Side-chain changes in an antibody Fv directed at a WYL domain-containing protein

The target is a WYL domain-containing protein from Halalkalibacter, possibly a single domain of it: MEQLLKNSIKEKRMLEMIYQAADGSLSQRIVRIKTFNELHVVAYCYERKGFRMFRLDRILSVQYVRGNREKQVY

The starting Fv, numbered sequentially along each of VH and VL: VH: EVQLVESGGGLVQPGGSLRLSCAASGYTVGNYFTHWVRQAPGKGLEWVGYNLHLIGETNYNEKFKGRFTISSDKSKNTAYLQMNSLRAEDTAVYYCSREYEDNEFDYWGQGTLVTVSS VL: DIQMTQSPSSLSASVGDRVTITCRASQAISSYLAWYQQKPGKAPKLLIYSASSLQTGVPSRFSGSGSGTDFTLTISSLQPEDFATYYCQEDYGDPWTFGQGTKVEIK

Here is the predicted structure of the unmutated complex.
């Protein structure tokens, strides 16, 4: 996960994130990662239209948004 | 234990300036959103703005933009609200609050009263 | 800007009553809504986040429900210490806005 987060910042690519809230509920977020440390990720959340802070240990998965792969037509 | 303590409130004349402080303990202030919220006497809550030092992000309720400046000092673990060109309608108790993950305002200071009067 | 309208603006109830407070958003906000309790001379205290999630240390007689535009805070059995003003607040996006408040008085 850490390497993908770092690469996404460098490449300015959006990620699909599965996040588990404190109450155990799951949500899918489309985000642009701004920065992160051992505890938290700060990202722009497109649904929420603003920066949000996510606990790193509650991020269940991340992956590139599928449309980004299509631009590698070359 | 997380604690927030506001200070710097007082009586000020219209057109004057005042800087409020929000001293934090139990966490590093620059690593979380710090919000300022005010409450005029007998009225409800009004969001002023926030700062997140970690990413250099500051945002304001449009009503206050240009008059109020929100900042933080990591070395003092303190957030600030600089208020300029104060008006009578700015009379309120000013609170700072920490936003924890997913926009939960989980800790609030006790508030500091600002009175703008001749 | 999202406008939050609470109902009622005040109410009186007896200890043991079920109390219901509603909050309506001017546009859909999913479940991004919080409820706060404020006693006179004190800072607001978070009760409910994400519309229905109970904050740590808050008694289980408090509950929240709703999504989209219509939200409800319920106190299942009102206690003397619940005498306060209650605010909803959207945390969907900036600017963050609060409802006008509901004052709960005990008969």
């Amino acid at each position: 996960m850490e390497q993908l987060l770092k690469n996404s910042i460098k490449e300015k690519r959006m990620l699909e994130m599965i996040y588990q809230a404190a109450d155990g509920s799951l949500s899918q977020r489309i985000v642009r990662i701004k920065t992160f440390n051992e505890l938290h990720v700060v990202a722009y959340c497109y649904e929420r239209k603003g920066f949000r802070m996510f606990r790193l240990d509650r991020i269940l998965s991340v992956q590139y948004v599928r449309g980004n792969r299509e631009k590698q037509v070359y | 234990e997380v604690q927030l303590v506001e200070s710097g409130g007082g009586l000020v004349q219209p057109g004057g300036s005042l800087r409020l402080s929000c001293a934090a303990s139990g966490y590093t202030v620059g690593n979380y959103f710090t919000h300022w919220v005010r409450q005029a006497p007998g009225k409800g809550l009004e969001w002023v703005g926030y700062n997140l030092h970690l990413i250099g992000e500051t945002n304001y309720n449009e009503k206050f933009k240009g008059r109020f400046t929100i900042s933080s000092d990591k070395s003092k673990n303190t957030a600030y609200l600089q208020m300029n060109s104060l008006r009578a309608e700015d009379t309120a108790v000013y609170y700072c609050s920490r936003e924890y993950e997913d926009n939960e305002f989980d800790y609030w200071g006790q508030g500091t009263l600002v009175t703008v009067s001749s | 800007d999202i406008q939050m309208t609470q109902s009622p603006s005040s109410l009186s109830a007896s200890v043991g009553d079920r109390v219901t407070i509603t909050c309506r958003a001017s546009q859909a906000i999913s479940s991004y809504l919080a409820w706060y309790q404020q006693k006179p001379g004190k800072a607001p205290k978070l009760l409910i986040y994400s519309a229905s999630s109970l904050q740590t240390g808050v008694p289980s007689r408090f509950s929240g429900s709703g999504s989209g535009t219509d939200f409800t805070l319920t106190i299942s059995s009102l206690q003397p210490e619940d005498f306060a003003t209650y605010y909803c607040q959207e945390d969907y996006g900036d600017p963050w806005t609060f409802g006008q408040g509901t004052k709960v008085e005990i008969k």

All structures and binding effects described here come from computation, and none has been measured.

1. VH V29I has a neutral predicted effect against the starting design, which serves as the first reference. Neither valine nor the slightly larger isoleucine makes a lasting contact with the target from this CDR-H1 position. Elsewhere, VH N31 meets target H40, VH L54 meets target V42, and VH E101 forms a salt bridge with target R55, while VH F33 loses target F51 and VH N103 loses target R52. These shifts appear to balance, and the change is not kept.

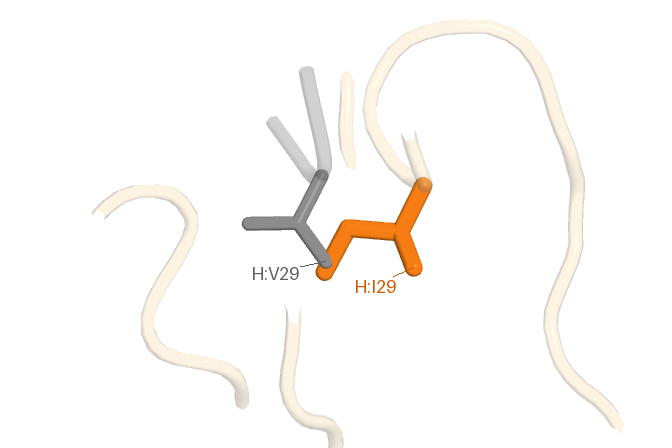
VH V29I, with no target residue near enough to draw; close-ups show the old side chain in gray, the new one in orange and target residues in blue. Here and below, any dashes link polar atoms that lie close in one sampled model; the text follows the consensus of the predictions, so the two can differ.

2. For VL Y32L, the predicted effect is negative. The CDR-L1 tyrosine lies against target E47 and R48, both helical residues, and hydrogen-bonds to E47. Leucine has neither the ring nor the hydroxyl, which may matter in a reference where no other residue holds E47. The mutant cannot be placed on the target with confidence, however, so that explanation is tentative. The tyrosine stays.

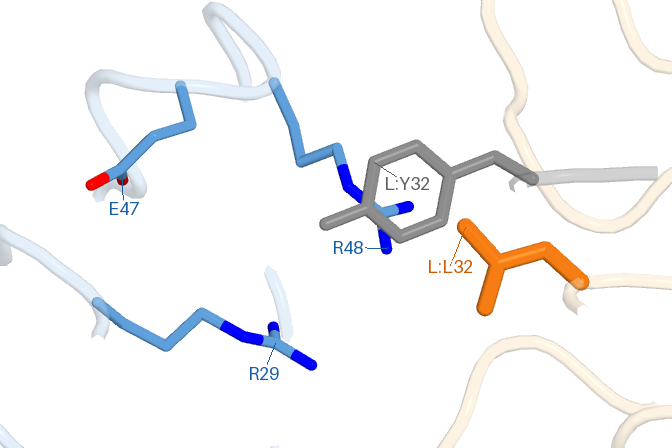
VL Y32L with target R29, E47 and R48.

3. VL D91H is predicted to be neutral. The CDR-L3 aspartate holds target R48 through a salt bridge and a backbone hydrogen bond, and histidine keeps only the latter. VL Y32 gives up target E47 and hydrogen-bonds to target R29, leaving VL Y92 to contact E47. VH E101 gains a salt bridge with target R55, and VH N103 loses target R52. The charge at VL 91 seems dispensable when its neighbors can adjust. The reference is unchanged.

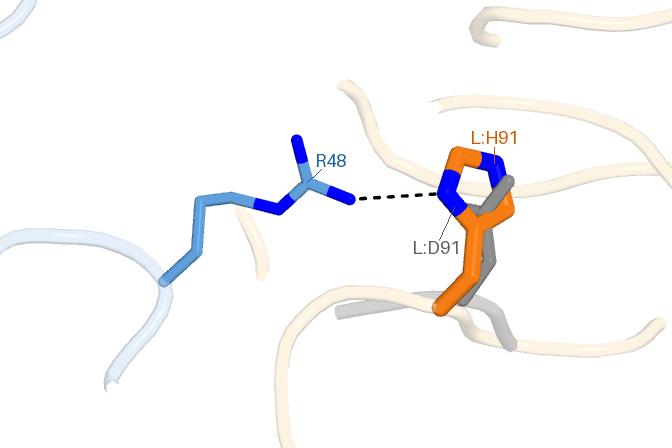
VL D91H with target R48.

4. With VL G93Q, the predicted effect is positive. Glycine in this part of CDR-L3 only grazes target R48 and R52. Glutamine lies along target R48 and K49 and hydrogen-bonds to the backbone of target E47. Next door, VL Y92 gains a hydrogen bond to E47 and close contact with both E47 and R48, while VL Y32 releases E47 and VL D91 loses its salt bridge to R48. The benefit plausibly comes from filling unused space with a side chain whose methylenes cover the stems of basic residues and whose amide reaches the main chain. This mutant becomes the reference.

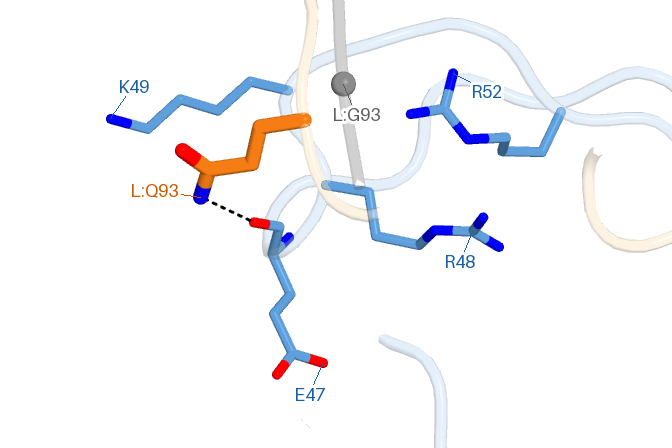
VL G93Q with target E47, R48, K49 and R52.

5. VH F33H gives a negative predicted effect. The CDR-H1 phenylalanine rests against target F51 and R52, on a strand, whereas histidine only brushes target F51 and M53. A phenyl ring suits both an aromatic neighbor and the flat face of an arginine. The smaller, more polar imidazole probably covers this surface less well and is harder to strip of water. Phenylalanine is retained.

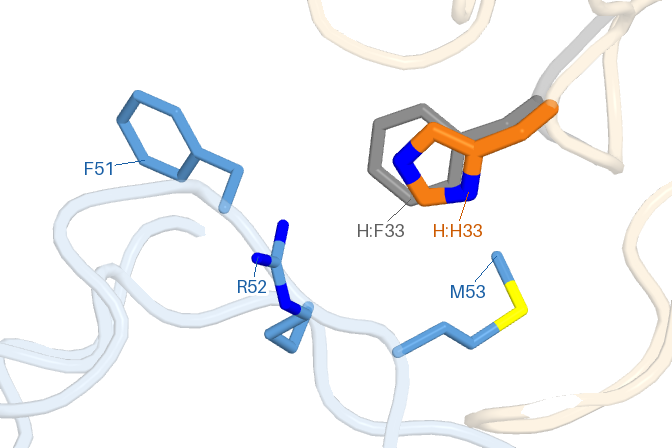
VH F33H with target F51, R52 and M53.

6. The predicted effect of VL Y49F is neutral. Removing the hydroxyl from this framework residue turns a glancing contact with target A22 into a closer one, as suits a nonpolar ring beside a methyl group. Meanwhile, VL W96 loses its contact with target R52. The exchange brings no evident net gain and is not adopted.

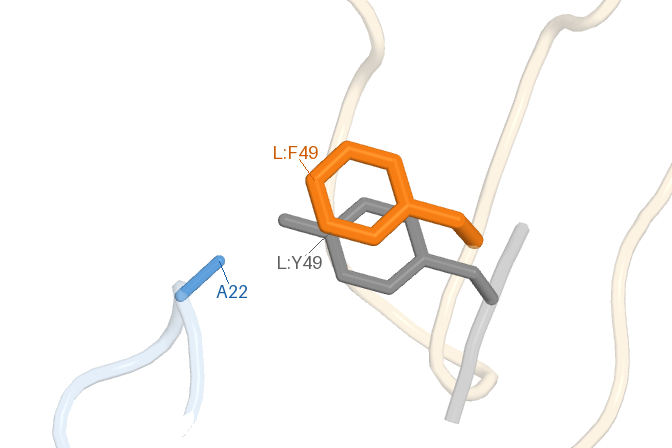
VL Y49F with target A22.

7. VH Y100W also comes out neutral in the prediction. In the reference, this CDR-H3 tyrosine only skims target H40 and R55, and tryptophan finds no consistent partner. There is apparently little to lose here, and a larger ring is of no use unless it meets the target. The reference stands.

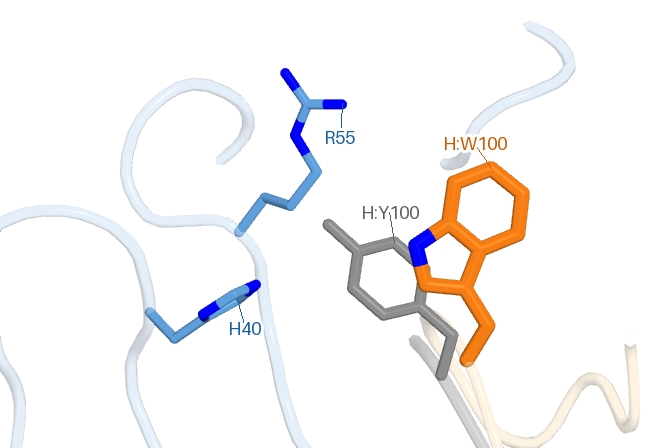
VH Y100W with target H40 and R55.

8. For VH D102E, the predicted effect is neutral. Both acids form salt bridges from CDR-H3 to target R29 and R48. The longer glutamate also lies against R48, and its backbone hydrogen-bonds to that of target M53, yet these additions yield no clear advantage. The arginine pair seems to accept a carboxylate at either reach. Aspartate stays.

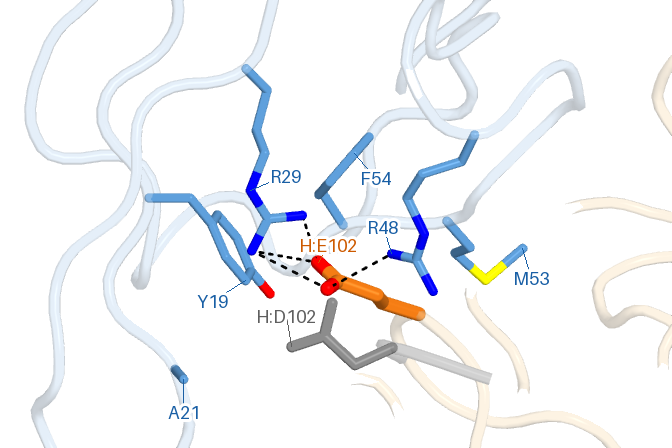
VH D102E with target Y19, A21, R29, R48, M53 and F54.

9. VH L52F has a neutral predicted effect. The CDR-H2 leucine contacts target V42, and phenylalanine keeps that contact while extending to target M53. This hydrophobic patch of strand residues evidently has room for a ring, but extra bulk does not appear to improve the fit. The change is not carried forward.

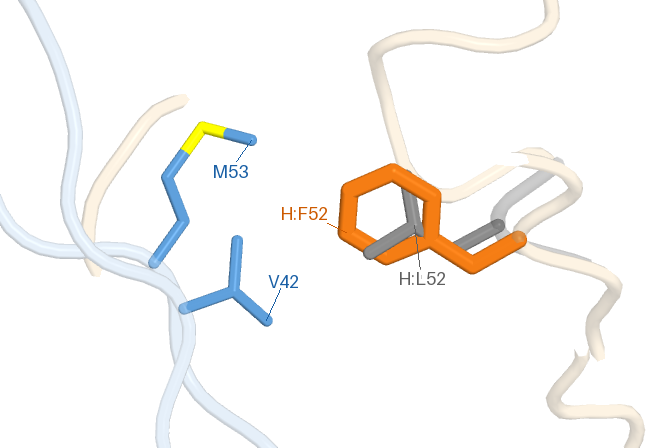
VH L52F with target V42 and M53.

10. In the case of VL Y32V, the predicted effect is neutral. Tyrosine now contacts only target R48, which valine scarcely reaches. VL S53 loses its hydrogen bond to target D23, and VL D91 its backbone bond to R48. In return, VH Y50 bonds to the backbone of target F51, VH E57 forms a salt bridge with target K34, and VL D94 makes a main-chain bond with R48. The contrast with VL Y32L may arise because VL Y92 and Q93 now hold target E47, although the two mutants differ in both substitution and background. The reference keeps its tyrosine.

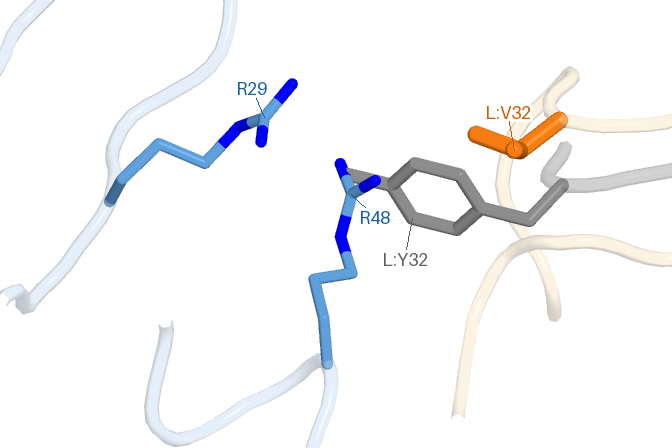
VL Y32V with target R29 and R48.

11. VH L52V produces a positive predicted effect. Where leucine contacts target V42, the shorter valine contacts target F51. Nearby, VH Y50 settles against F51 and hydrogen-bonds to its backbone, and a backbone bond to target R52 passes from VL Y92 to VL D91. Since phenylalanine at VH 52 is neutral, a reasonable inference is that larger residues are tolerated but a compact one lets CDR-H2 sit better around F51. This mutant is the new reference.

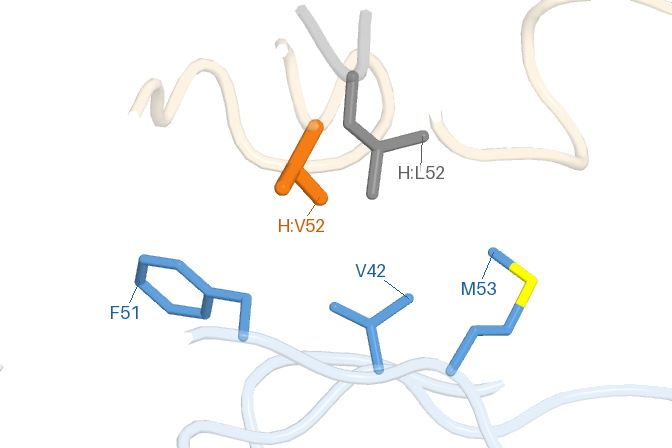
VH L52V with target V42, F51 and M53.

12. The predicted effect of VH E101L is positive. The CDR-H3 glutamate contacts target R55 and forms salt bridges with it and with target R58. Leucine gives up both bridges and lies across target M53, F54 and R55, while the adjacent VH Y100 gains close contact and a hydrogen bond with target H40. Exposed salt bridges often contribute little because water competes for both partners, so covering the nonpolar part of this strand may be worth more. The change is carried forward.

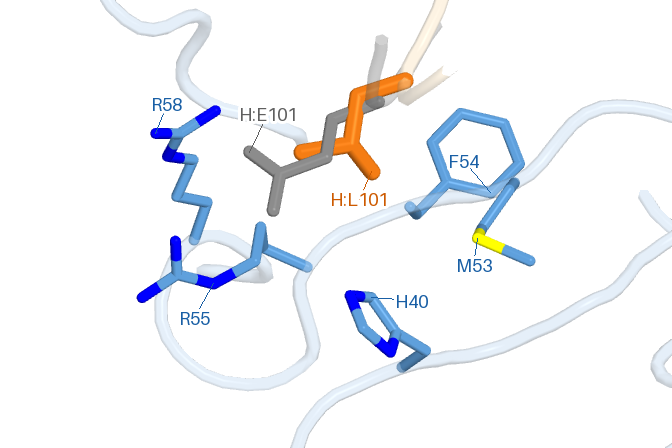
VH E101L with target H40, M53, F54, R55 and R58.

13. VH V29I, VH E104G, VL S31K and VL D91G together have a positive predicted effect. Neither VH position has a lasting target contact before or after. In CDR-L1, lysine forms a salt bridge with D23 in a target loop, where serine has no partner. Glycine at VL 91 keeps the backbone bond to target R48 but loses the one to target R52. The new ion pair may help, as may the removal of two acids that form no bridges to the target. No change can be credited individually, and VH V29I is neutral alone in an earlier background. All four enter the reference.

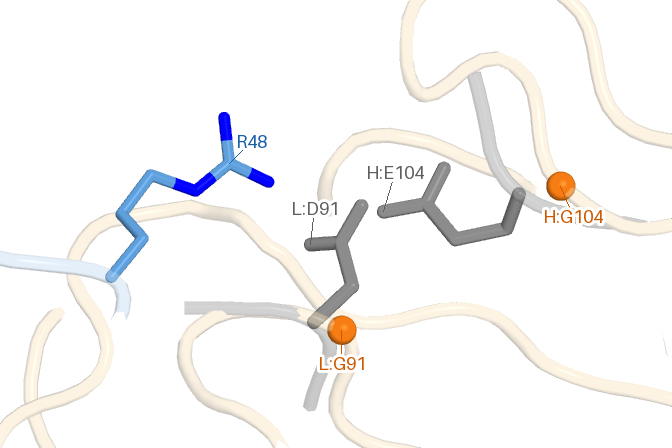
VL D91G and VH E104G with target R48.

14. For VH F33I, VH Y100R, VL G91A and VL D94E combined, the predicted effect is strongly negative. VH F33 spans target F51, R52 and M53, but isoleucine retains only M53. Arginine at VH 100 loses the tyrosine's contact and hydrogen bond with target H40, while alanine at VL 91 preserves the backbone bond to target R48. VL D94 has a main-chain bond to R48, a contact with target K49 and a salt bridge with R52, whereas glutamate only skims target R48 to F51. VH V52 also loses F51, though VH D102 gains a bridge to target R29. The weakening around F51 and R52 is a likely cause and agrees with VH F33H, but the four changes cannot be separated. None is kept.

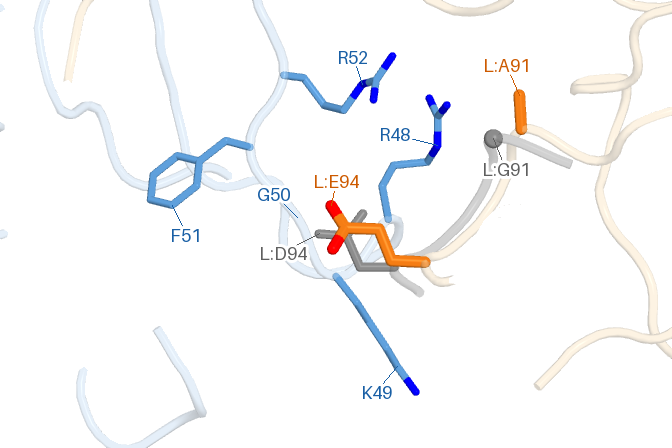
VL D94E and VL G91A with target R48, K49, G50, F51 and R52.

15. The combination of VH Y50H, VH E57D, VH N59I and VL Q93N has a negative predicted effect. Histidine at VH 50 loses both the contact with target F51 and the bond to its backbone. The shorter aspartate at VH 57 hardly reaches F51, and VH V52 loses it too. Isoleucine at VH 59 gives up a faint contact with target K49. Asparagine at VL 93 only brushes target R48 and K49 and lacks glutamine's bond to the backbone of target E47. VL Y92 takes up that bond at the cost of its former E47 contacts. Shorter side chains seem to loosen the hold on both sites, though the share of each change is unknown. The reference stands.

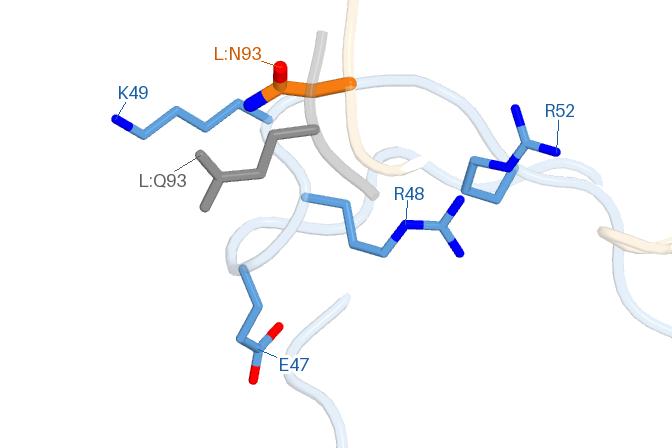
VL Q93N with target E47, R48, K49 and R52.

The best design overall is mutant 13, which carries VH V29I, L52V, E101L and E104G with VL S31K, D91G and G93Q. Its interface is modelled with confidence, and the predicted effect relative to the start is strongly positive.

Its sequence: VH: EVQLVESGGGLVQPGGSLRLSCAASGYTIGNYFTHWVRQAPGKGLEWVGYNVHLIGETNYNEKFKGRFTISSDKSKNTAYLQMNSLRAEDTAVYYCSREYLDNGFDYWGQGTLVTVSS VL: DIQMTQSPSSLSASVGDRVTITCRASQAISKYLAWYQQKPGKAPKLLIYSASSLQTGVPSRFSGSGSGTDFTLTISSLQPEDFATYYCQEGYQDPWTFGQGTKVEIK

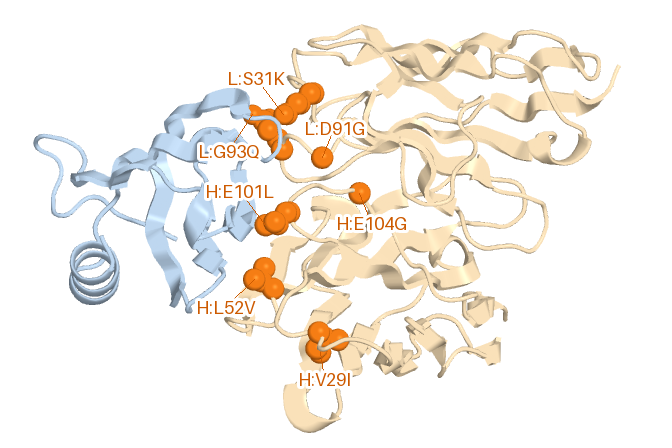
The whole final complex, with the target in pale blue, the binder in pale orange and side chains that differ from the start as orange spheres.

Against this target, the predictions favor nonpolar cover for the strand surface around target V42 and F51 to R55. Single changes support phenylalanine at VH 33, a compact valine at VH 52, and leucine rather than glutamate at VH 101. VH L54 and I55 extend that cover toward target T35, while tyrosines at VH 50 and 100 hydrogen-bond to the F51 backbone and to target H40.

Around target E47 to K49, the predictions favor the reach and amide of glutamine at VL 93, flanked in the model by VL Y92 and D94. Salt bridges link VL D94 to target R52, VL K31 to target D23, and VH 102, where either acid serves, to target R48. Their individual worth is not established.

The predictions argue against histidine at VH 33, against combinations that withdraw side chains from target F51 and the E47 to K49 segment, and, less surely, against leucine at VL 32. Extra bulk at VH 52 or 100 brings no predicted gain, and an acid is not always the best partner for this arginine-rich surface.